# An antibody Fv against a Vibrio acyl-CoA synthetase

## The helix and strand surface

The binder covered a patch of Vibrio acyl-CoA synthetase that combines a partly hydrophobic helical face with a β-strand. All structures and binding effects described here came from computation, not experiment. Residues are numbered sequentially along each chain, not by an antibody convention.

Target (possibly a single domain): MKTFITIAAGLLTTFAVSAAQLETVHRDTMLTSDSFGTKSEALNAGFNMYESLNTASNRQLRSKLTTFADNVVGGISVESAQVRIEEVPVSRNKIEYRAVVDVDYNYKARRSND

Starting Fv: VH: QVQLQESGPGLVKPSETLSLTCTVSGGSISSGSYSWGWIRQPPGKGLEWIGSINSRGSTNYNPSLKSRVTISVDTSKNQFSLKMNSMTAADTAVYYCARLGVFFEGETITLSPLYEDYWGQGTLVTVSS VL: QSALTQPPSVSGAPGQRVAISCTGSSANIGASPLVHWYQQLPRTAPKLLIYGNSRRASGVPDRFSGSQSGTSASLVITGLQPEDEADYFCQSIDVDTPSIVFGTGTKVTVL

Predicted starting complex, target first:
């Protein structure tokens, strides 16, 4: 007959670790739009990219924002975004424009157990 | 929760300078990428953005008011302030401070999620002799 | 172009639907799909209702919805309640000036 653990040692070690090992990970990444003939079109694309992050599901955020190899717990939170326009020379006398969206985000991640 | 509260005189004489302070409590001006702004509302009329400041002291101003407006921040007191020169009767309004989710830095536009907002209660400023 | 145009007033009976338009230009709403809506009850500060065209702020009932198309935005209130009687303002940015711009305001009356 296997005796139940008279001490709760396995209970103590397995149960305490998860919450104590969660940490907030801050990341940034750069998203780019297609190029456009006007700055206004490019800026609109950049703002739409930002808005899509605000309406995205956690699954959609995971596809757009890398968590590398982290063991993510819960969802991704968008902290802020910086939208700027880049010029894209398409020929000697023609400039197009694209949006660059630098996204700051965070998530909780579980560390490996020791 | 974050709270904002305007303080300053309710009466200003024509041609003099308005000085208002917004005190932020329950949160830090230094945290995050939000900006901190002044908005006014003449009695019975709409809202007009005056200007904004970020925690680093960079400012954005309404072009129509820029020549007479100065906004400053004191992160150690968790406060930001408005000075507006050359006040006239047309400047009589309720003045609000608020946390804002957009800030302009050169060609870059910083956006922050606004799922919560914070506005002060507003303070009436009357310009009268 | 210093203000977004809204109807001065709209009205409806309890339970009905009202819509508030916010008309801008290619420099503001047309360039930026980031329209915010504020509710202002009498003698109070504006309170954020909708942000980013269509997302409800914390604690806002789902009878409030927002949308944007072209150079215009719309706030819709379904199932109108007596407590919805207030002033409503849209907000956008103007990317040329650049600046924050508000709408002219709409008074909603509940009949």
């Amino acid at each position: 007959m296997k005796t139940f653990i008279t001490i709760a040692a396995g209970l103590l070690t397995t149960f305490a670790v998860s919450a104590a090992q969660l940490e907030t990970v801050h990341r940034d990444t750069m998203l780019t739009s297609d190029s456009f003939g006007t700055k206004s079109e490019a800026l609109n694309a950049g703002f739409n990219m930002y808005e899509s992050l605000n309406t995205a599901s956690n699954r959609q955020l995971r596809s757009k924002l890398t968590t590398f190899a982290d063991n993510v717990v819960g969802g991704i939170s968008v902290e802020s975004a910086q939208v700027r326009i880049e010029e894209v020379p398409v020929s000697r006398n023609k400039i197009e424009y694209r949006a660059v969206v630098d996204v700051d985000y965070n998530y909780k991640a579980r560390r490996s157990n020791d | 929760q974050v709270q904002l509260q305007e303080s300053g005189p309710g009466l200003v004489k024509p041609s003099e300078t308005l000085s208002l302070t917004c005190t932020v409590s329950g949160g830090s001006i230094s945290s995050g990428s939000y900006s901190w702004g002044w908005i006014r509302q003449p009695p019975g009329k709409g809202l007009e953005w005056i200007g904004s400041i970020n925690s680093r002291g960079s400012t954005n101003y309404n072009p129509s008011l820029k020549s007479r407006v100065t906004i400053s921040v004191d992160t150690s007191k968790n406060q930001f302030s408005l000075k507006m020169n050359s006040m006239t009767a047309a400047d009589t309004a309720v003045y609000y401070c608020a946390r804002l989710g957009v800030f302009f830095e050169g060609e870059t536009i910083t956006l922050s999620p606004l799922y919560e907002d914070y506005w002060g209660q507003g303070t009436l400023v009357t310009v009268s002799s | 172009q210093s203000a977004l145009t809204q109807p001065p007033s709209v009205s409806g009976a309890p339970g009905q639907r009202v819509a508030i338009s916010c008309t801008g230009s290619s420099a503001n709403i047309g360039a930026s799909p980031l329209v915010h809506w504020y509710q202002q009850l009498p003698r109070t500060a504006p309170k954020l209702l909708i942000y980013g065209n269509s997302r409800r702020a914390s604690g806002v009932p789902d009878r409030f919805s927002g949308s944007q198309s072209g150079t215009s935005a719309s706030l819709v209130i379904t199932g109108l309640q007596p407590e919805d009687e207030a002033d409503y303002f849209c907000q956008s940015i103007d990317v040329d000036t650049p600046s924050i711009v508000f709408g002219t305001g709409t008074k909603v009356t509940v009949l």

On the target, the helical face presented Leu43, Phe47 and Tyr50, and the strand ran through Glu79 to Arg84. Heavy Ile109 and Leu111, in CDR-H3, touched Phe47 and formed backbone hydrogen bonds with target Val83 and Ala81, respectively. Light Ser32, Pro33 and Leu34, in CDR-L1, also met Phe47.

Each step was built on and compared with the incumbent, the best design up to that point. Substitutions were carried forward only where stated.

## CDR-H3 and CDR-L1 around target Phe47

Step 1, heavy L111M + light L34Y, sent computed binding sharply down. Light Tyr34 still met target Phe47, but the binder shifted. Heavy Met111 traded target Tyr50 for Leu43, and its backbone bonded to Val83 instead of Ala81, while heavy Ile109 lost its own backbone bond. A new salt bridge from heavy Glu107 to target Lys39 apparently did not compensate.

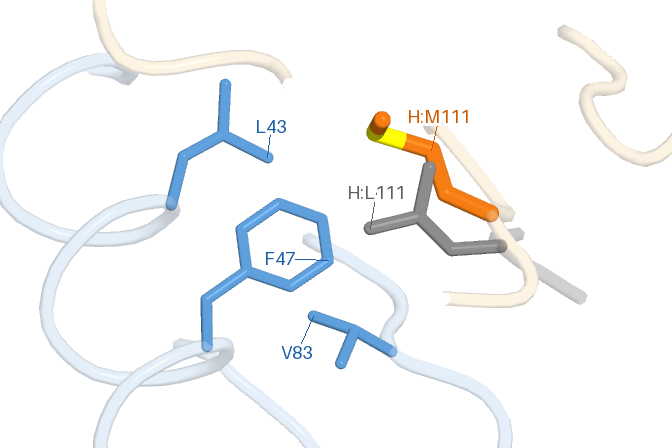
Heavy L111M near target Leu43, Phe47 and Val83, with the old binder overlaid on the new pose; close-ups show old side chains in gray, new ones in orange and target residues in blue. Throughout, dashed lines are the polar contacts of just the one model drawn; the text counts only contacts that most of the models share.

In step 2, heavy I109L + light A31L, computed binding fell steeply, and the binder could not be placed reliably. Heavy Ile109 had joined a Phe47 contact to strand pairing, which its β-branched shape may favor. Light Ala31 had only grazed target Ser40, Leu43 and Phe47, where leucine might not fit.

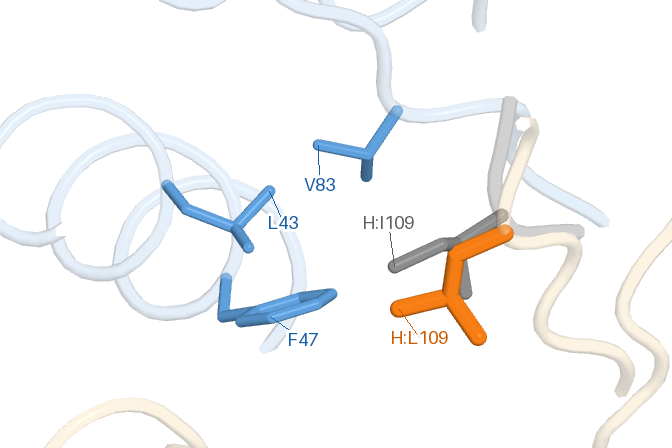
Heavy I109L, overlaid on the earlier pose, with target Leu43, Phe47 and Val83.

Light S32L + L34I, in step 3, also brought computed binding far down. Both original residues had rested against target Phe47, and no dependable complex emerged without them. Extra bulk and altered branching may have disturbed the fit around the ring.

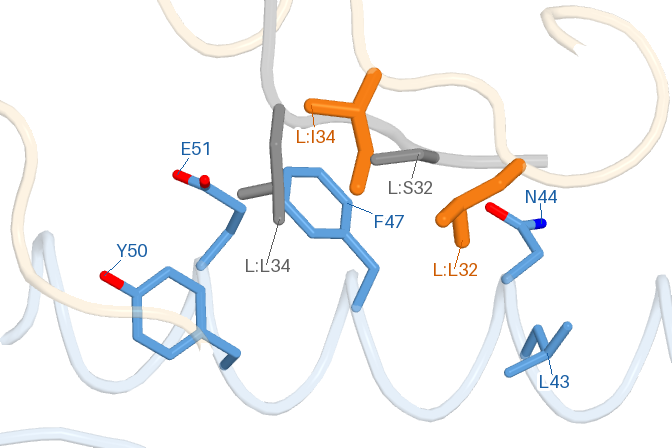
Light S32L + L34I with target Leu43, Asn44, Phe47, Tyr50 and Glu51.

With heavy L111A + light R55N in step 4, computed binding was essentially unchanged, and the incumbent stayed. Light Asn55 gave up the arginine's contacts with target Asn54 and Thr55. Heavy Ala111 kept Phe47, lost Tyr50 and switched its backbone bond to Val83. The binder shifted much as in step 1, again pairing heavy Glu107 with target Lys39, so that shift alone could not explain the earlier drop.

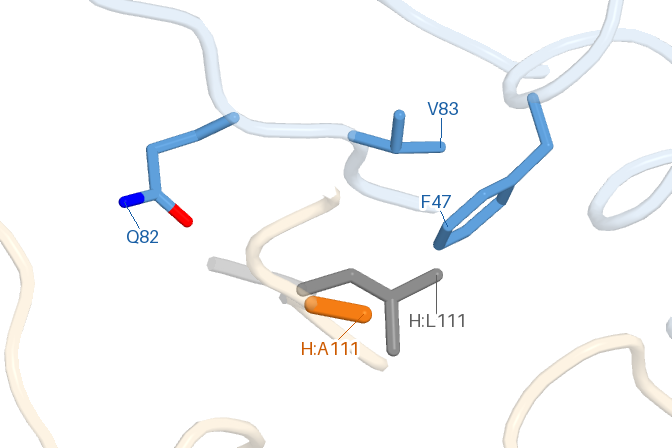
Heavy L111A with target Phe47, Gln82 and Val83, the old binder overlaid on the new pose.

Step 5 introduced heavy I109F + L111Y, and computed binding dropped heavily. The binding geometry became uncertain. Both aliphatic residues had lain against target Phe47 while bonding to the strand, and two aromatic rings may have been too large for that space.

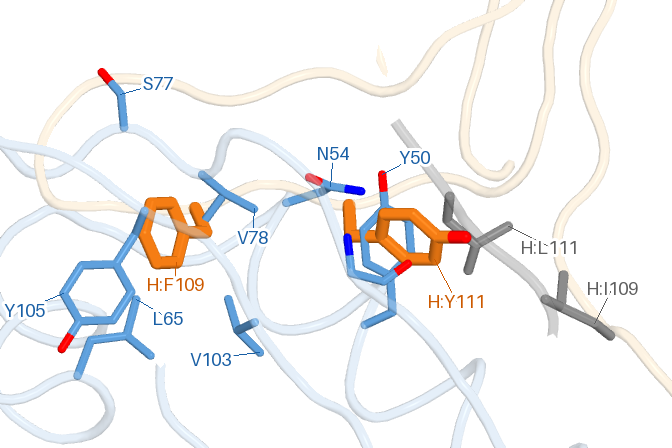
Heavy I109F + L111Y, overlaid on the earlier pose, with target residues including Tyr50, Val78 and Ala81.

## The light-chain loops and the strand edge

In step 6, heavy S33D + light G30R + light P33S, computed binding went down. The binder moved, and the hydrogen bond from heavy position 33 passed from target Ser80 to Gln82. Light Arg30 only brushed target Ser40. Light Ser32 and Ser33 no longer lay against Phe47, and heavy Leu111 lost its bond to Ala81. Removing the rigid proline may have loosened CDR-L1.

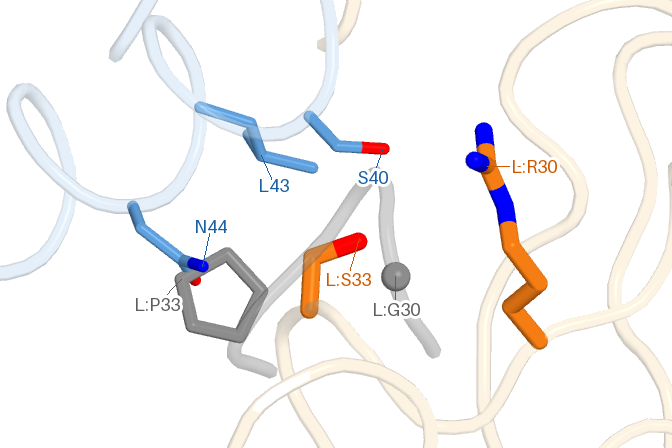
Light G30R + P33S with target Ser40, Leu43 and Asn44, the old binder overlaid on the new pose.

Light A31E + I93T, step 7, produced a large fall in computed binding, with no trustworthy placement. Both original side chains had skimmed target Phe47, so charge and polarity may have been unwelcome at this hydrophobic rim.

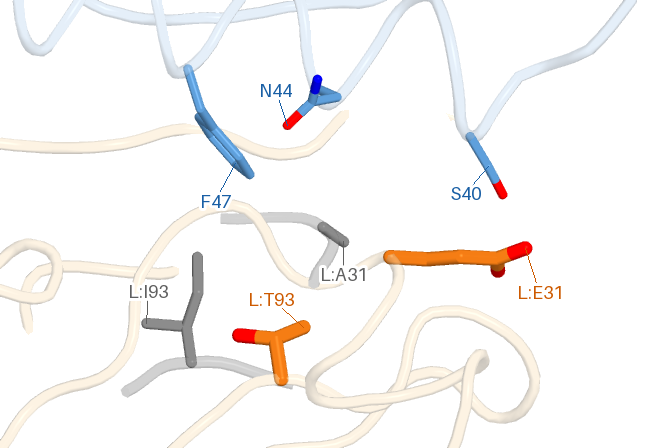
Light A31E + I93T with target Ser40, Asn44 and Phe47.

Step 8 combined light A31Q + P33Y + I93M, and computed binding again went far down. The complex was poorly defined. Glutamine and tyrosine would add bulk where compact light Ala31 and Pro33 had faced target Phe47, making crowding plausible.

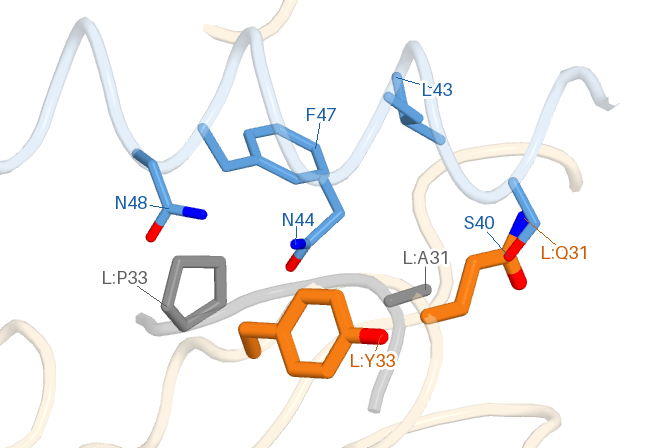
Light A31Q + P33Y, overlaid on the earlier pose, with target Ser40, Leu43, Asn44, Phe47 and Asn48.

After heavy T108G + heavy T110V + light S32I in step 9, computed binding decreased markedly, leaving the binder's position unresolved. Both threonines had leaned on target Gln82, and light Ser32 on Phe47. Glycine may have made CDR-H3 too flexible, or isoleucine may have crowded the ring.

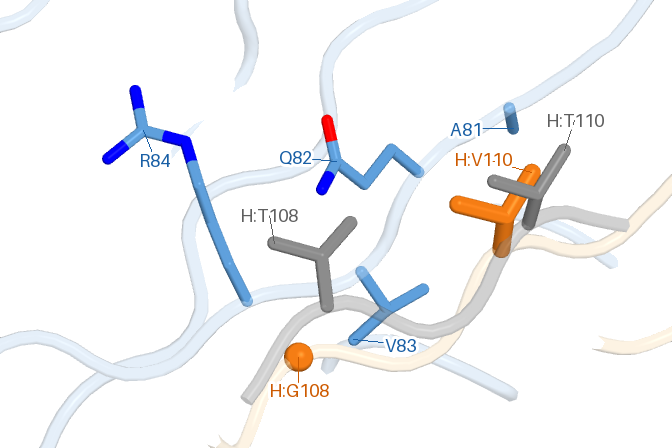
Heavy T108G + T110V with target Ala81, Gln82, Val83 and Arg84.

Step 10, heavy L111V + light S32Y + light P33I, drove computed binding far down and yielded no credible arrangement. All three original residues had touched target Phe47. As in steps 3 and 9, a larger residue at light position 32 accompanied the loss, though it was never tested alone.

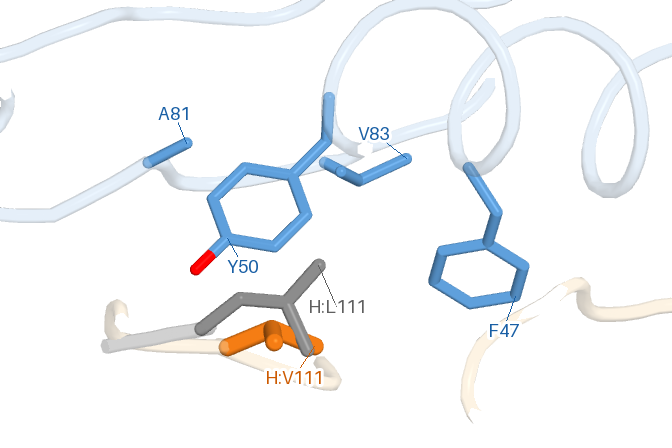
Heavy L111V, overlaid on the earlier pose, with target Phe47, Tyr50, Ala81 and Val83.

## The heavy-chain loops and their surroundings

With heavy T108V + L114M in step 11, computed binding went up, and this variant became the incumbent. Heavy Val108 touched target Gln82 as threonine had, while heavy position 114 made no lasting contact before or after. Valine keeps threonine's strand-favoring branch and replaces its hydroxyl with a methyl, which may suit this site, but the contacts did not explain the gain.

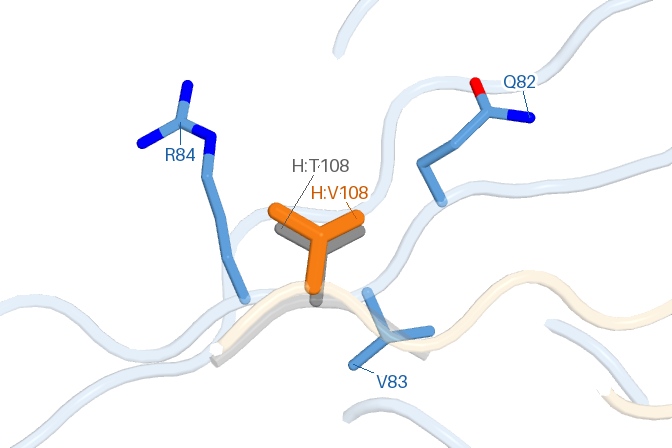
Heavy T108V with target Gln82, Val83 and Arg84.

Heavy V108I + L111V, in step 12, took computed binding far below the new incumbent's. Heavy Ile108 met target Arg84 rather than Gln82. Heavy Val111 kept Phe47 but lost Tyr50, and bonded to Val83 instead of Ala81, suggesting that the loop had slid along the strand. Light Ile93 also lost the firm Phe47 contact it had in the incumbent.

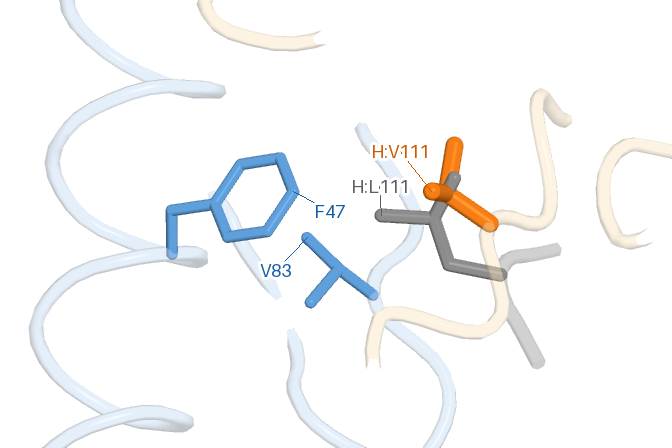
Heavy L111V with target Phe47 and Val83, the old binder overlaid on the new pose.

In step 13, heavy S33I + heavy S112M + light P33A, computed binding declined steeply. Heavy Ile33 lacked the hydroxyl to hydrogen-bond with target Ser80. Light Ala33 lost the proline's contacts with target Asn44 and Phe47, and light Ile93 also left Phe47. Heavy position 112, previously in slight contact, gained a backbone hydrogen bond to target Tyr50, apparently too little to offset these losses.

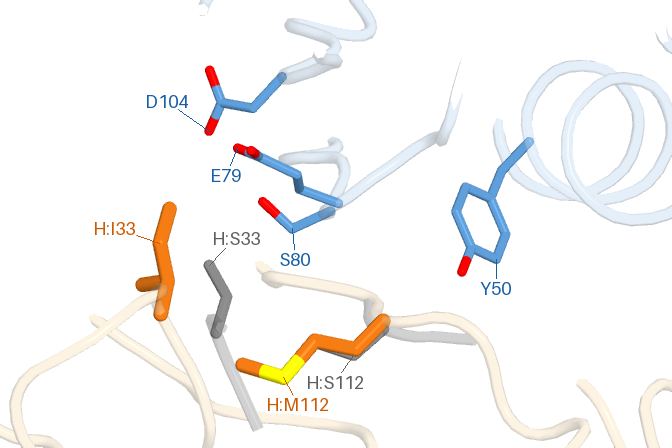
Heavy S33I + S112M with target Tyr50, Glu79, Ser80 and Asp104.

Step 14 made heavy S31T + heavy L100M + light P98K, and computed binding rose, so all three were carried forward. None of these positions touched the target consistently, before or after. However, heavy Ile109 gained a contact with target Leu43, and heavy Pro113 regained one with Glu79, suggesting an indirect adjustment of CDR-H3.

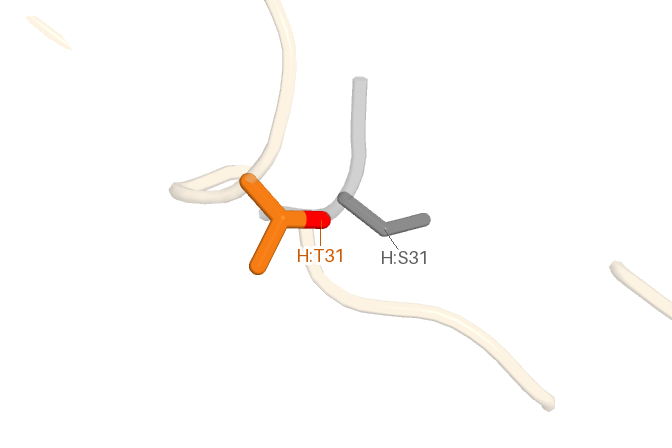
Heavy S31T, with no target residue close enough to be drawn.

For heavy S33A + heavy L111Q + light P33Y in step 15, computed binding went sharply down, and no reliable complex was obtained. Alanine could not keep the hydrogen bond to target Ser80, glutamine put a polar group where leucine had met Phe47 and Tyr50, and tyrosine replaced the proline against Phe47 and Asn48. Any of these could have contributed.

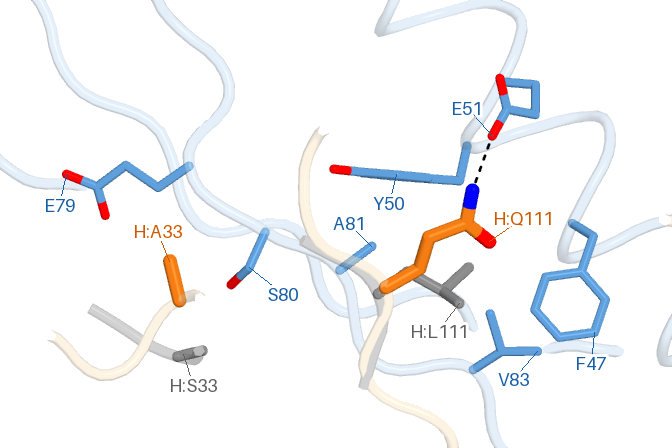
Heavy S33A + L111Q with target Phe47, Tyr50, Glu51, Glu79, Ser80, Ala81 and Val83.

## The complete interface

The best design was that of step 14, carrying heavy S31T + L100M + T108V + L114M and light P98K. Its computed binding was far above that of the starting Fv, and its interface was predicted with confidence.

Final Fv: VH: QVQLQESGPGLVKPSETLSLTCTVSGGSISTGSYSWGWIRQPPGKGLEWIGSINSRGSTNYNPSLKSRVTISVDTSKNQFSLKMNSMTAADTAVYYCARMGVFFEGEVITLSPMYEDYWGQGTLVTVSS VL: QSALTQPPSVSGAPGQRVAISCTGSSANIGASPLVHWYQQLPRTAPKLLIYGNSRRASGVPDRFSGSQSGTSASLVITGLQPEDEADYFCQSIDVDTKSIVFGTGTKVTVL

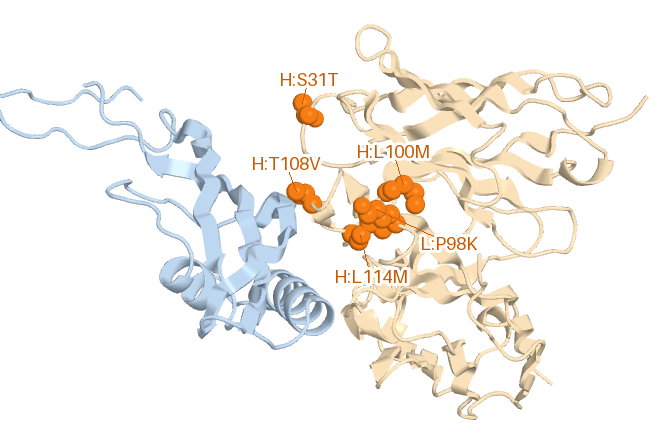
The final complex, with the target in pale blue, the binder in pale orange and side chains that differ from the start as orange spheres.

Because substitutions were always grouped, preferences at single positions remained inferences. The predictions favored aliphatic heavy Ile109 and Leu111 against target Phe47, with their backbones bonded to Val83 and Ala81, although alanine at 111 was tolerated alongside light R55N. Along the strand, they favored a small branched residue, heavy Val108, on Gln82 and the hydroxyl of heavy Ser33 at Ser80.

On the helical face, the preferred design surrounded target Phe47 with compact light Ser32 and Pro33 and aliphatic light Leu34 and Ile93, while light Val95 covered Leu43. Light Arg55 formed a salt bridge with target Glu51, though its necessity was not established.

The predictions disfavored enlarging light positions 31 to 33, removing light Pro33, and placing aromatic or polar side chains at heavy 111. Both gains came from leaving the Phe47 contacts intact and changing residues at the edge of the interface or outside it.